# Mutating a minibinder against GTP pyrophosphokinase

The target is GTP pyrophosphokinase from Eubacteriales.

Target sequence: MLEKAIEIAVEAHRGQIDKAGKEYILHPMRVMLRGRNDTEMIVGILHDVVEDTPITIDMLRLEGFSEDILTAIECVTKRRGESYGTFIDRVLTNPLATQVKLYDMEDNMNRDRIPYPTPKDEARFRKYEKYHKVILQQLKEYQKAGLI

Starting binder: GAADLAQFKAELKEIIANGGDEKRIRRLVKKTMRKAHKKEMEDSVSLLGLQLFLEGKASVRLFIFIAQLLEEEYAVGMKRKREADAENQ

Modelled complex:
Amino acid sequence: MLEKAIEIAVEAHRGQIDKAGKEYILHPMRVMLRGRNDTEMIVGILHDVVEDTPITIDMLRLEGFSEDILTAIECVTKRRGESYGTFIDRVLTNPLATQVKLYDMEDNMNRDRIPYPTPKDEARFRKYEKYHKVILQQLKEYQKAGLI
Amino acid sequence: GAADLAQFKAELKEIIANGGDEKRIRRLVKKTMRKAHKKEMEDSVSLLGLQLFLEGKASVRLFIFIAQLLEEEYAVGMKRKREADAENQ
Repeated sequence: MLEKAIEIAVEAHRGQIDKAGKEYILHPMRVMLRGRNDTEMIVGILHDVVEDTPITIDMLRLEGFSEDILTAIECVTKRRGESYGTFIDRVLTNPLATQVKLYDMEDNMNRDRIPYPTPKDEARFRKYEKYHKVILQQLKEYQKAGLI
Repeated sequence: GAADLAQFKAELKEIIANGGDEKRIRRLVKKTMRKAHKKEMEDSVSLLGLQLFLEGKASVRLFIFIAQLLEEEYAVGMKRKREADAENQ
């Protein structure tokens, strides 16, 4: 399933470019590499596929991904019109989604990819710093509960 | 430089074509990344590993091994640079 997830993500993100002019697939690839097992790696490589491409959760189900993977991907897919705070609240309901969102957010907080940040970029970094703390706290609670 | 990156890629392709010996790959990556710790080199070689996986020339596990190794060696190089800069204050 990991091989299939990588193939899907590469095709889905083909031609997409990040803000630094690099191939977009590098971001989900870095998130995948943080994964501690195949499940985290699959959610990591696929985490932007539904948000940023025409691929749907139902299409991923037809490919044979398990419901725990699909639920986590859905949790990390921001909905149109949803506030970022509401989005993070939903992520925090799912231990797998919370863990992968940590990897995602830490990659997005890497300023090395944006050497000349605009005021909009700086506001985004402050938002990430705020919610990074929230995510870390929730992961501590999941660790205490034995859920991660 | 560009010649060093091209040589690195050629050597890596050769090792992968001949069975993907992880000890040889680790030795090559460590040697190369000690000479240069540029993010662009890591990205370029990680994308090569991905391409070789998609072409059926490397297993998914070998691709992941290479990509994680590059990230590790980049981090080691950045640590050495910070330590060297602190000593030259």

All structures and binding effects here are computed predictions, and none has been measured.

## Asp43Leu, Leu54Trp, Val60Asn and Phe63Arg

On the binder's third helix, Asp43 touches target Leu26, and Leu54 meets target Glu7 and Val10. On its fourth, Val60 covers target Leu2 and Glu3, and Phe63 covers target Met29 and Met32. Are these mutations favourable?

Prediction: No, strongly unfavourable.

The variant has no reliable binding pose. Putting polar and charged groups against greasy surface is a plausible cause. The starting binder remains the parent sequence.

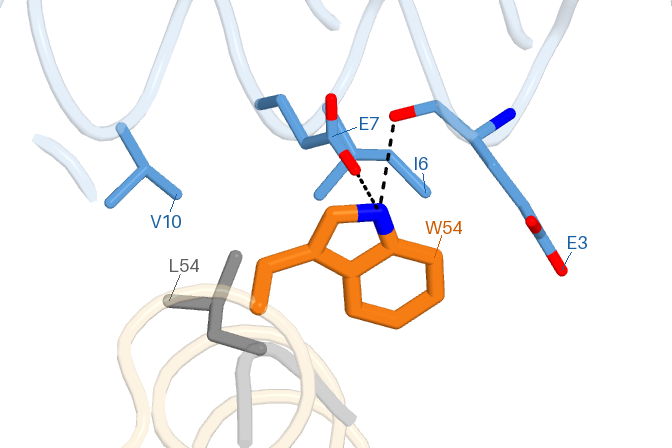
Leu54Trp, with the old side chain gray, the new one orange, and target Glu3, Ile6, Glu7 and Val10 blue. Here and below, any dashes link polar atoms that lie close in one sampled model; the text counts only contacts that most of the models share.

## Ser46Tyr, Phe53Met, Ala67Leu and Glu71Phe

Binder Ser46 grazes target Met29, and Phe53 rests on target Glu3 and Ile6. Ala67 sits against target Leu33, which Glu71 just brushes. Can this variant out-bind the parent sequence?

Prediction: No, it falls far short.

Tyr46 and Leu67 reach more of the target, but Met53 keeps only target Ile6, and binder Gln68 loses its hold on target Leu33. The added bulk may disturb the fit.

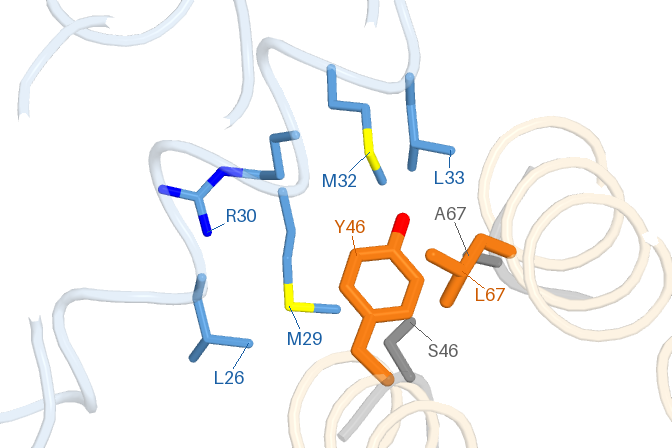
Ser46Tyr and Ala67Leu near target Leu26, Met29 and Leu33.

## Asp43Tyr, Phe53Leu, Phe63Leu and Glu71Asp

Binder Phe53 and Phe63 cover the target's Ile6 and Met29/Met32 patches, while Asp43 touches target Leu26 and Glu71 skims target Leu33. How would this variant fare?

Prediction: Likely much worse than the parent.

Tyr43 gains a hydrogen bond to target Glu23, but the pose shifts and both new leucines scarcely reach the target. They may be too small to replace the rings.

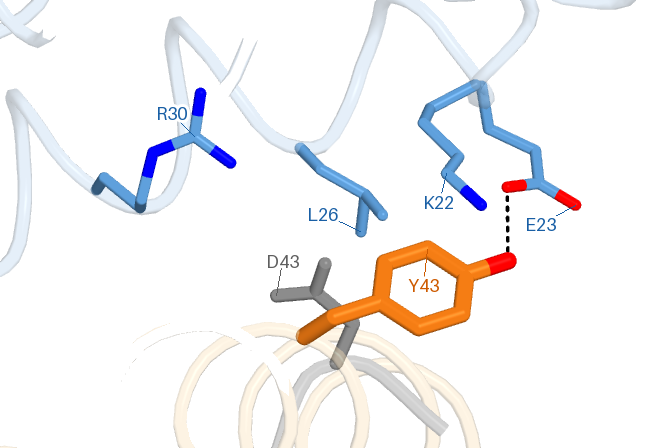
Asp43Tyr beside target Lys22, Glu23 and Leu26.

## Glu40Asp, Arg61Ile, Ile64Met and Glu71Asp

Binder Arg61 forms a salt bridge with target Asp38, and Ile64 contacts target Met41. Glu40, in a loop, grazes target Lys22, as Glu71 does target Leu33. True or false: these mutations strengthen binding.

Prediction: False; binding gets much weaker.

No dependable pose emerges. Isoleucine cannot form the salt bridge, which may be part of the cost.

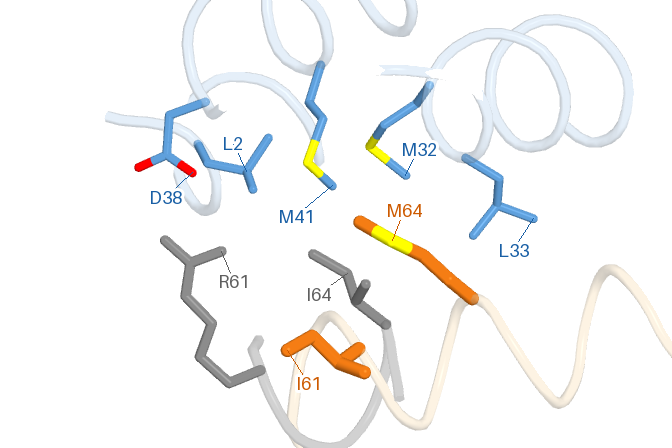
Ile64Met and Arg61Ile near target Leu33, Asp38 and Met41.

## Ala67Tyr

The binder's small Ala67 lies directly against target Leu33. Is tyrosine a favourable replacement?

Prediction: No, highly unfavourable.

Tyr67 still touches target Leu33, but binder Gln68 loses its backbone hydrogen bond there, and binder Leu54 leaves target Glu7 and Val10. The helix probably sits too close to make room for a ring.

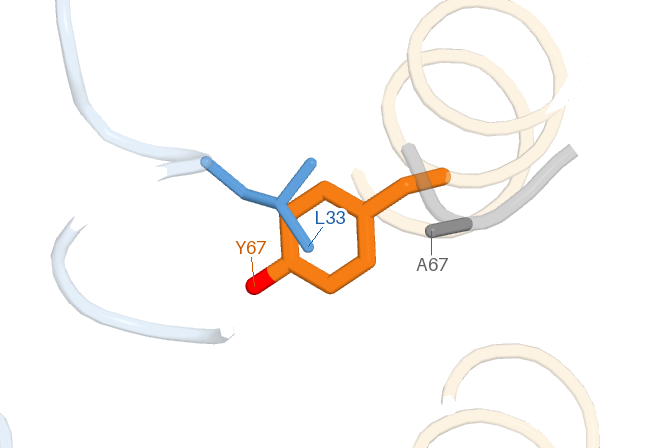
Ala67Tyr against target Leu33.

## Glu40Asp, Asp43His, Leu50Lys and Glu71Arg

Binder Leu50 nestles among target Val10, Ile25 and Met29. Asp43 touches target Leu26, while Glu40 and Glu71 graze target Lys22 and Leu33, respectively. Can this variant beat the parent?

Prediction: No, it falls well behind.

The binder finds no convincing pose. Lys50 is a natural suspect, since burying a charge among hydrophobic residues is costly, but it is not tested alone.

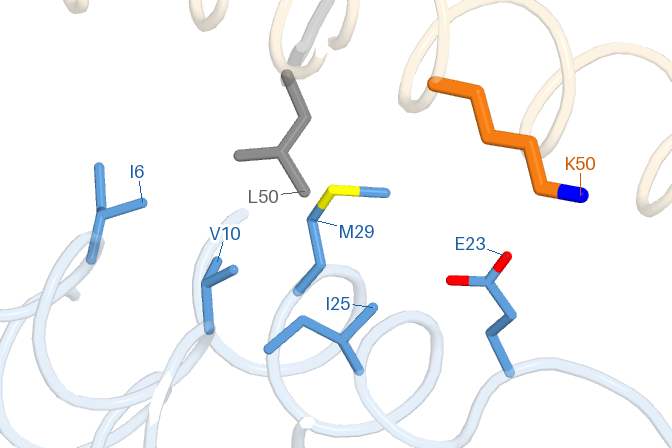
Leu50Lys laid onto the parent's pose, near target Val10, Ile25 and Met29.

## Gly19Glu, Gly49Leu, Gln68Arg and Tyr74Phe

Binder Gln68 touches target Leu33 and hydrogen-bonds to its backbone. Gly19, Gly49 and Tyr74 make no lasting target contact. How would the binder fare with these mutations?

Prediction: Likely better than the parent.

Arg68 keeps the old contacts and adds a hydrogen bond to the backbone of target Gly35, as suits a long side chain rich in donors. Phe74 settles against target Asp112 and Arg113, and binder Glu42 and Asp43 form salt bridges with that arginine. Glu19 and Leu49 stay off the target, though replacing glycine may steady Leu49's helix. No single mutation can take the credit, and all are carried into the new parent sequence.

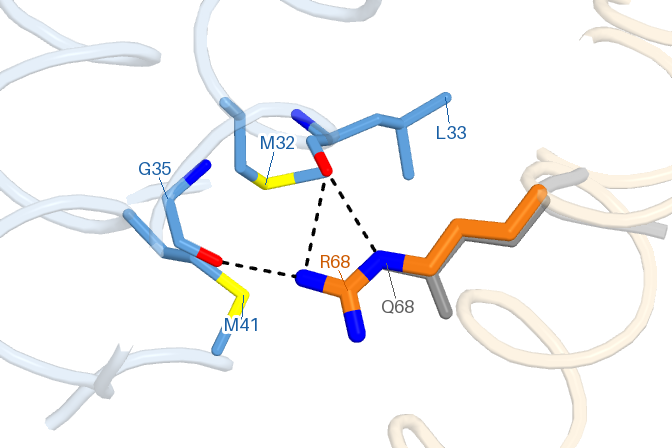
Gln68Arg beside target Leu33 and Gly35.

## Ser46Val, Leu47Val, Ile64Tyr and Phe74Tyr

In this parent, Ser46 meets target Met29, Leu47 meets target Glu23 and Leu26, Ile64 meets target Leu33 and Met41, and Phe74 meets target Asp112 and Arg113. True or false: this set strengthens binding.

Prediction: False; binding gets weaker.

Tyr64 adds hydrogen bonds to the target backbone, but Tyr74 loses target Asp112 and binder Glu42 loses its salt bridge. The new bonds apparently do not make up for the disruption.

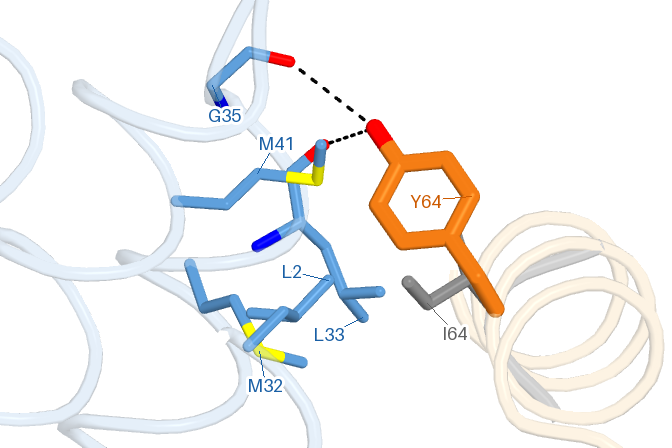
Ile64Tyr near target Leu33, Gly35 and Met41.

## Ser46Glu, Leu47Ile, Arg68Leu and Arg82Tyr

Binder Arg68 bonds to the target backbone, and Arg82 pairs with target Asp112. Ser46 touches target Met29, and Leu47 touches target Glu23 and Leu26. Are these changes favourable?

Prediction: No, very unfavourable.

Glu46 and Ile47 preserve their contacts, but both arginines' polar links vanish, as do the salt bridges from binder Glu42 and Asp43 to target Arg113. Losing this network probably matters.

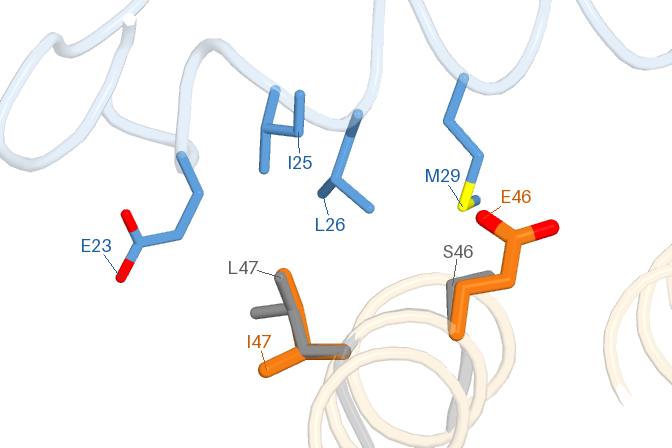
Leu47Ile and Ser46Glu near target Glu23, Leu26 and Met29.

## Asp43Thr, Leu47Ile, Leu50Tyr and Leu54Pro

Binder Asp43 pairs with target Arg113, and Leu47, Leu50 and Leu54 line a target surface that includes Leu26, Ile25 and Val10. Can this variant out-bind the parent?

Prediction: No, it trails by a wide margin.

No trustworthy pose is found. Proline tends to break helices, and tyrosine may crowd the space that leucine fills.

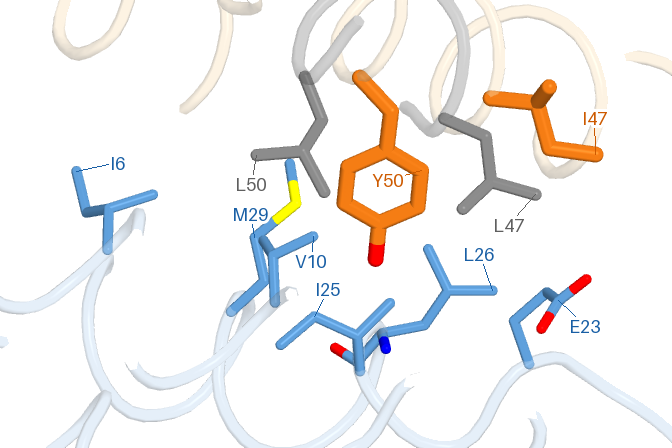
Leu50Tyr and Leu47Ile laid onto the parent's pose, near target Val10, Ile25 and Leu26.

## Leu50Val, Ile64Ser, Ala67Glu and Arg68Val

Binder Ile64, Ala67 and Arg68 surround target Leu33, while Leu50 touches target Val10 and Ile25. How would this variant compare?

Prediction: Likely far worse than the parent.

Val50 trades target Ile25 for Met29. Ser64 and Glu67 only skim target Leu33, and Val68 loses steady contact. Stripping the hydrophobic cover and backbone bonds from this patch likely hurts.

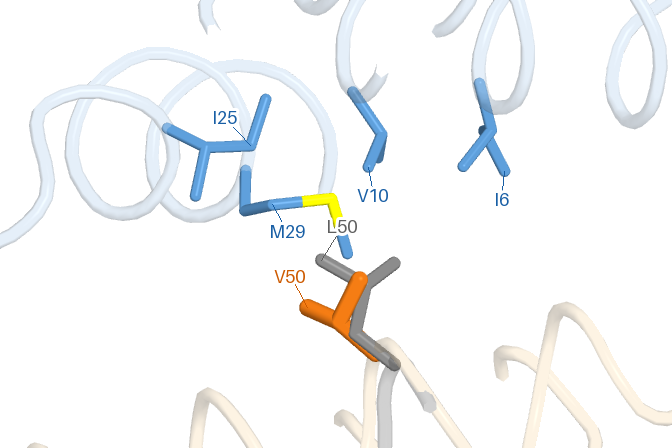
Leu50Val among target Val10, Ile25 and Met29.

## Ile64Phe

Binder Ile64 lies against target Leu33 and Met41. True or false: phenylalanine here strengthens binding.

Prediction: False; binding weakens.

The ring also reaches target Leu2 and Met32, but its neighbours pay. Binder Val60 loses target Leu2, Phe63 loses target Ile6, and Arg61 loses its salt bridge to target Asp38. The ring seems to displace contacts worth more than its own.

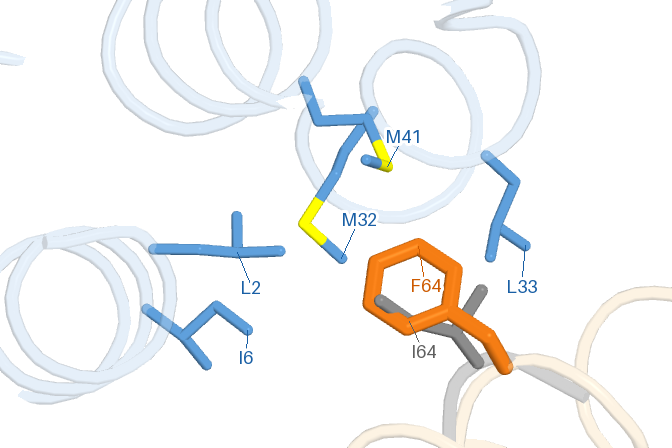
Ile64Phe among target Leu2, Met32, Leu33 and Met41.

## Leu62Asp

Binder Leu62, on the fourth helix, has no steady contact with the target. Is aspartate a favourable change?

Prediction: Yes, favourable.

Asp62 stays off the target too. Elsewhere, binder Asp43 gains a salt bridge to target Lys22 and Leu50 regains target Met29, while Glu42 loses its bridge to target Arg113. The contacts do not clearly explain the gain, which may be indirect. Leu62Asp joins the parent sequence.

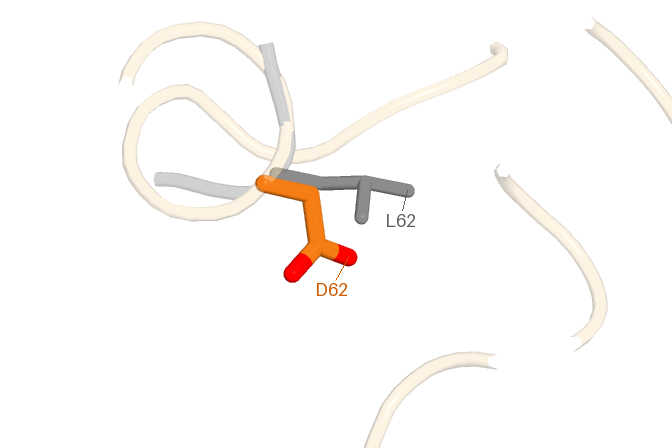
Leu62Asp, with no target residue close enough to draw.

## Phe53Gly, Leu54Lys, Ala67Ile and Arg68Trp

Binder Phe53 and Leu54 cover target Glu3, Ile6, Glu7 and Val10. Ala67 and Arg68 hold target Leu33. Can this variant outdo the new parent?

Prediction: No, it falls a long way short.

There is no reliable pose. Removing hydrophobic cover from one patch while crowding another may leave neither able to seat.

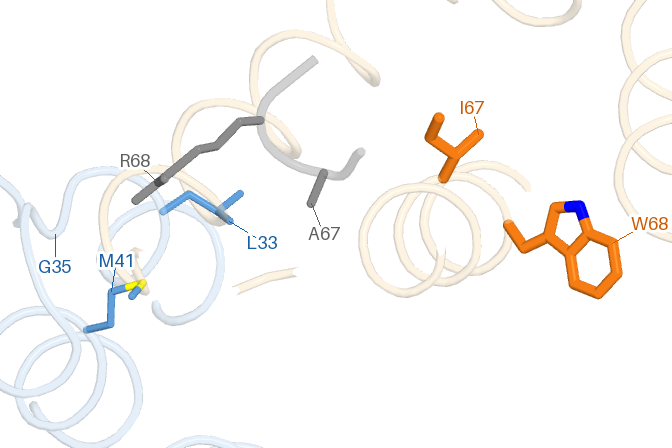
Arg68Trp and Ala67Ile laid onto the parent's pose, near target Leu33 and Gly35.

## Phe63Met

Binder Phe63 now spans target Ile6 and Met29. How would methionine fare?

Prediction: Likely worse than the parent.

Met63 only brushes target Ile6 and Met32, and neighbouring binder Ile64 loses target Met32. Being hydrophobic seems insufficient here, where a broad, rigid ring probably fills the space better than a flexible chain.

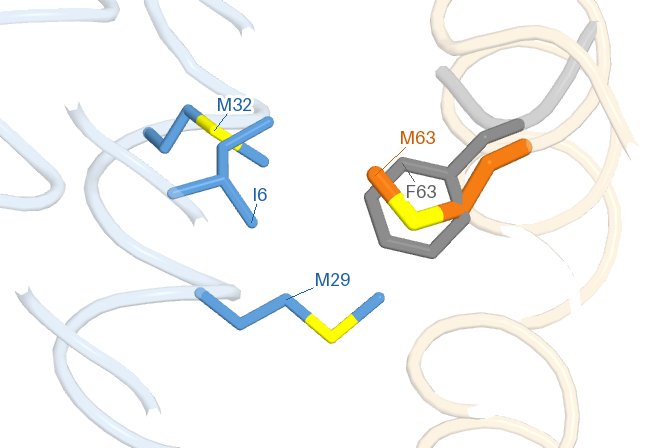
Phe63Met near target Ile6, Met29 and Met32.

## Leu47Tyr, Ile64Met, Ala67Trp and Met78Asn

Binder Leu47 touches target Glu23 and Leu26, and Ile64 touches target Met32, Leu33 and Met41. Ala67 meets target Leu33, and Met78 meets target Asp112. True or false: these mutations strengthen binding.

Prediction: False; binding becomes far weaker.

Tyr47 and Trp67 extend their reach, but binder Val60 loses target Leu2 and Phe63 loses target Ile6. As with Ala67Tyr, bulk at position 67 may lever the binder out of place.

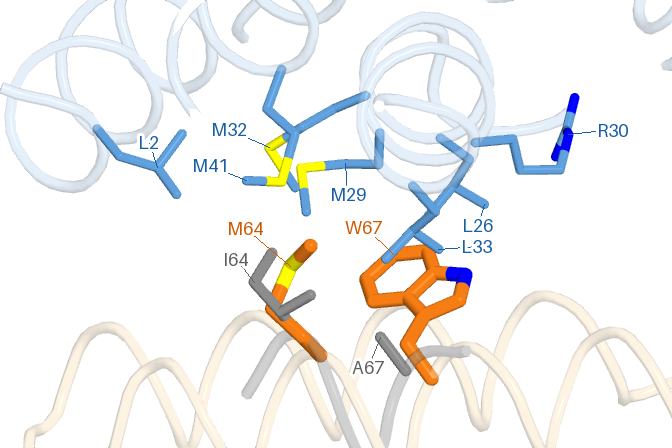
Ile64Met and Ala67Trp near target Met29, Leu33 and Met41.

## Leu47Val

Binder Leu47 rests on target Glu23 and Leu26. Is the smaller valine a favourable change?

Prediction: Neutral, neither favourable nor harmful.

Valine keeps the same partners, although binder Asp43 loses its bridge to target Lys22. A shorter hydrophobic side chain appears sufficient. The parent keeps Leu47.

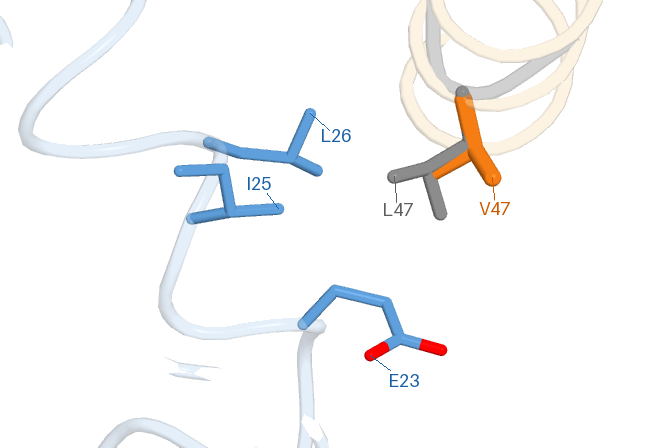
Leu47Val beside target Glu23, Ile25 and Leu26.

## Leu47Ile, Leu50His, Val60Phe and Phe63Tyr

Binder Leu47 meets target Glu23 and Leu26, and Leu50 meets target Val10, Ile25 and Met29. Val60 covers target Leu2 and Glu3, and Phe63 covers target Ile6 and Met29. Can this variant out-bind the parent?

Prediction: No, it lags far behind.

Phe60 adds target Ile6, but His50 retains only target Met29 and Tyr63 makes just glancing contact. More polar side chains probably suit this hydrophobic centre poorly.

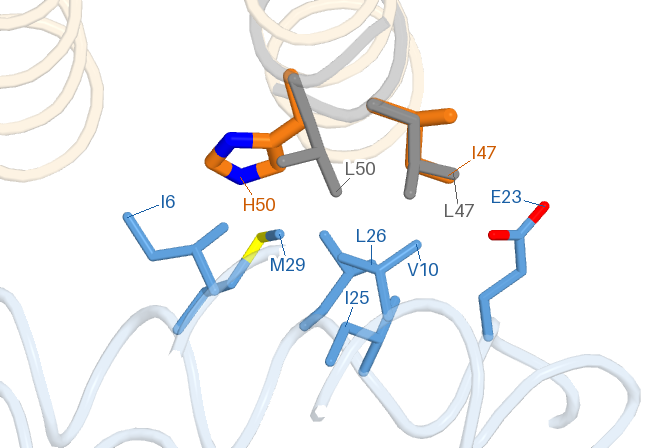
Leu50His and Leu47Ile near target Val10, Ile25, Leu26 and Met29.

## Phe74Trp

Binder Phe74 lies against target Arg113. How would tryptophan fare?

Prediction: Likely on par with the parent.

The larger ring also touches target Asp112, with no evident benefit. There seems to be room for either ring, and the parent keeps Phe74.

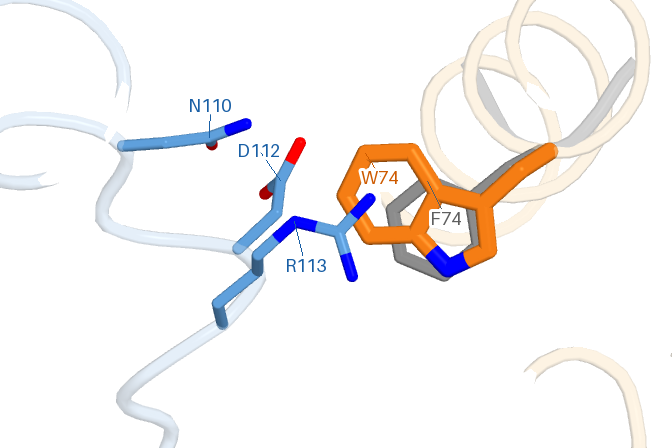
Phe74Trp near target Asn110, Asp112 and Arg113.

## The resulting binder

The best design carries Gly19Glu, Gly49Leu, Leu62Asp, Gln68Arg and Tyr74Phe. It is predicted to bind far better than the starting binder, with a confidently modelled interface.

Final binder: GAADLAQFKAELKEIIANEGDEKRIRRLVKKTMRKAHKKEMEDSVSLLLLQLFLEGKASVRDFIFIARLLEEEFAVGMKRKREADAENQ

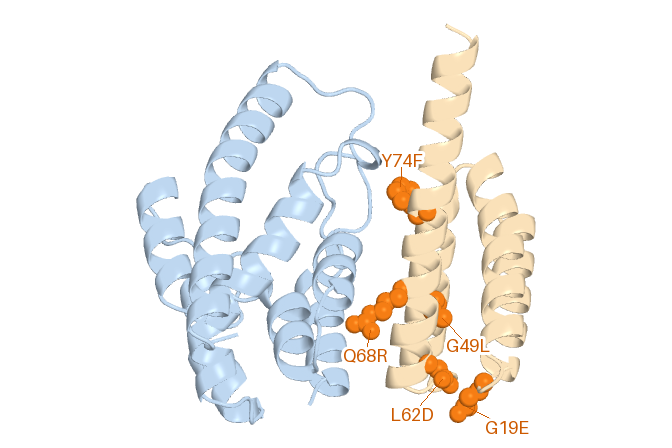
The final complex, with the target pale blue, the binder pale orange and the side chains that differ from the start as orange spheres.

## What this target wants

The predictions favour a close-fitting hydrophobic face on the binder's third and fourth helices. Leu47, Leu50, Phe53, Leu54, Val60, Phe63, Ile64 and Ala67 cover a target surface that includes Ile6, Val10, Leu26, Met29 and Leu33. Single mutations favour phenylalanine over methionine at binder position 63, isoleucine over phenylalanine at 64, and alanine over tyrosine at 67. Position 47 accepts leucine or valine, and 74 accepts phenylalanine or tryptophan. Away from the interface, aspartate is preferred to leucine at 62.

Around that face, the favoured design places polar partners: binder Arg68 for the backbone of target Leu33 and Gly35, Arg61 for target Asp38, Arg82 for target Asp112, Asp43 for target Lys22 and Arg113, and Glu71 for target Arg113. These positions change only in combination, so their individual worth is uncertain.

The predictions argue against bulky rings at binder positions 64 and 67 and, more tentatively, against polar groups in the hydrophobic centre or replacing Leu50 or the interface arginines. Reaching more of the target is not expected to help when it costs neighbouring residues their fit.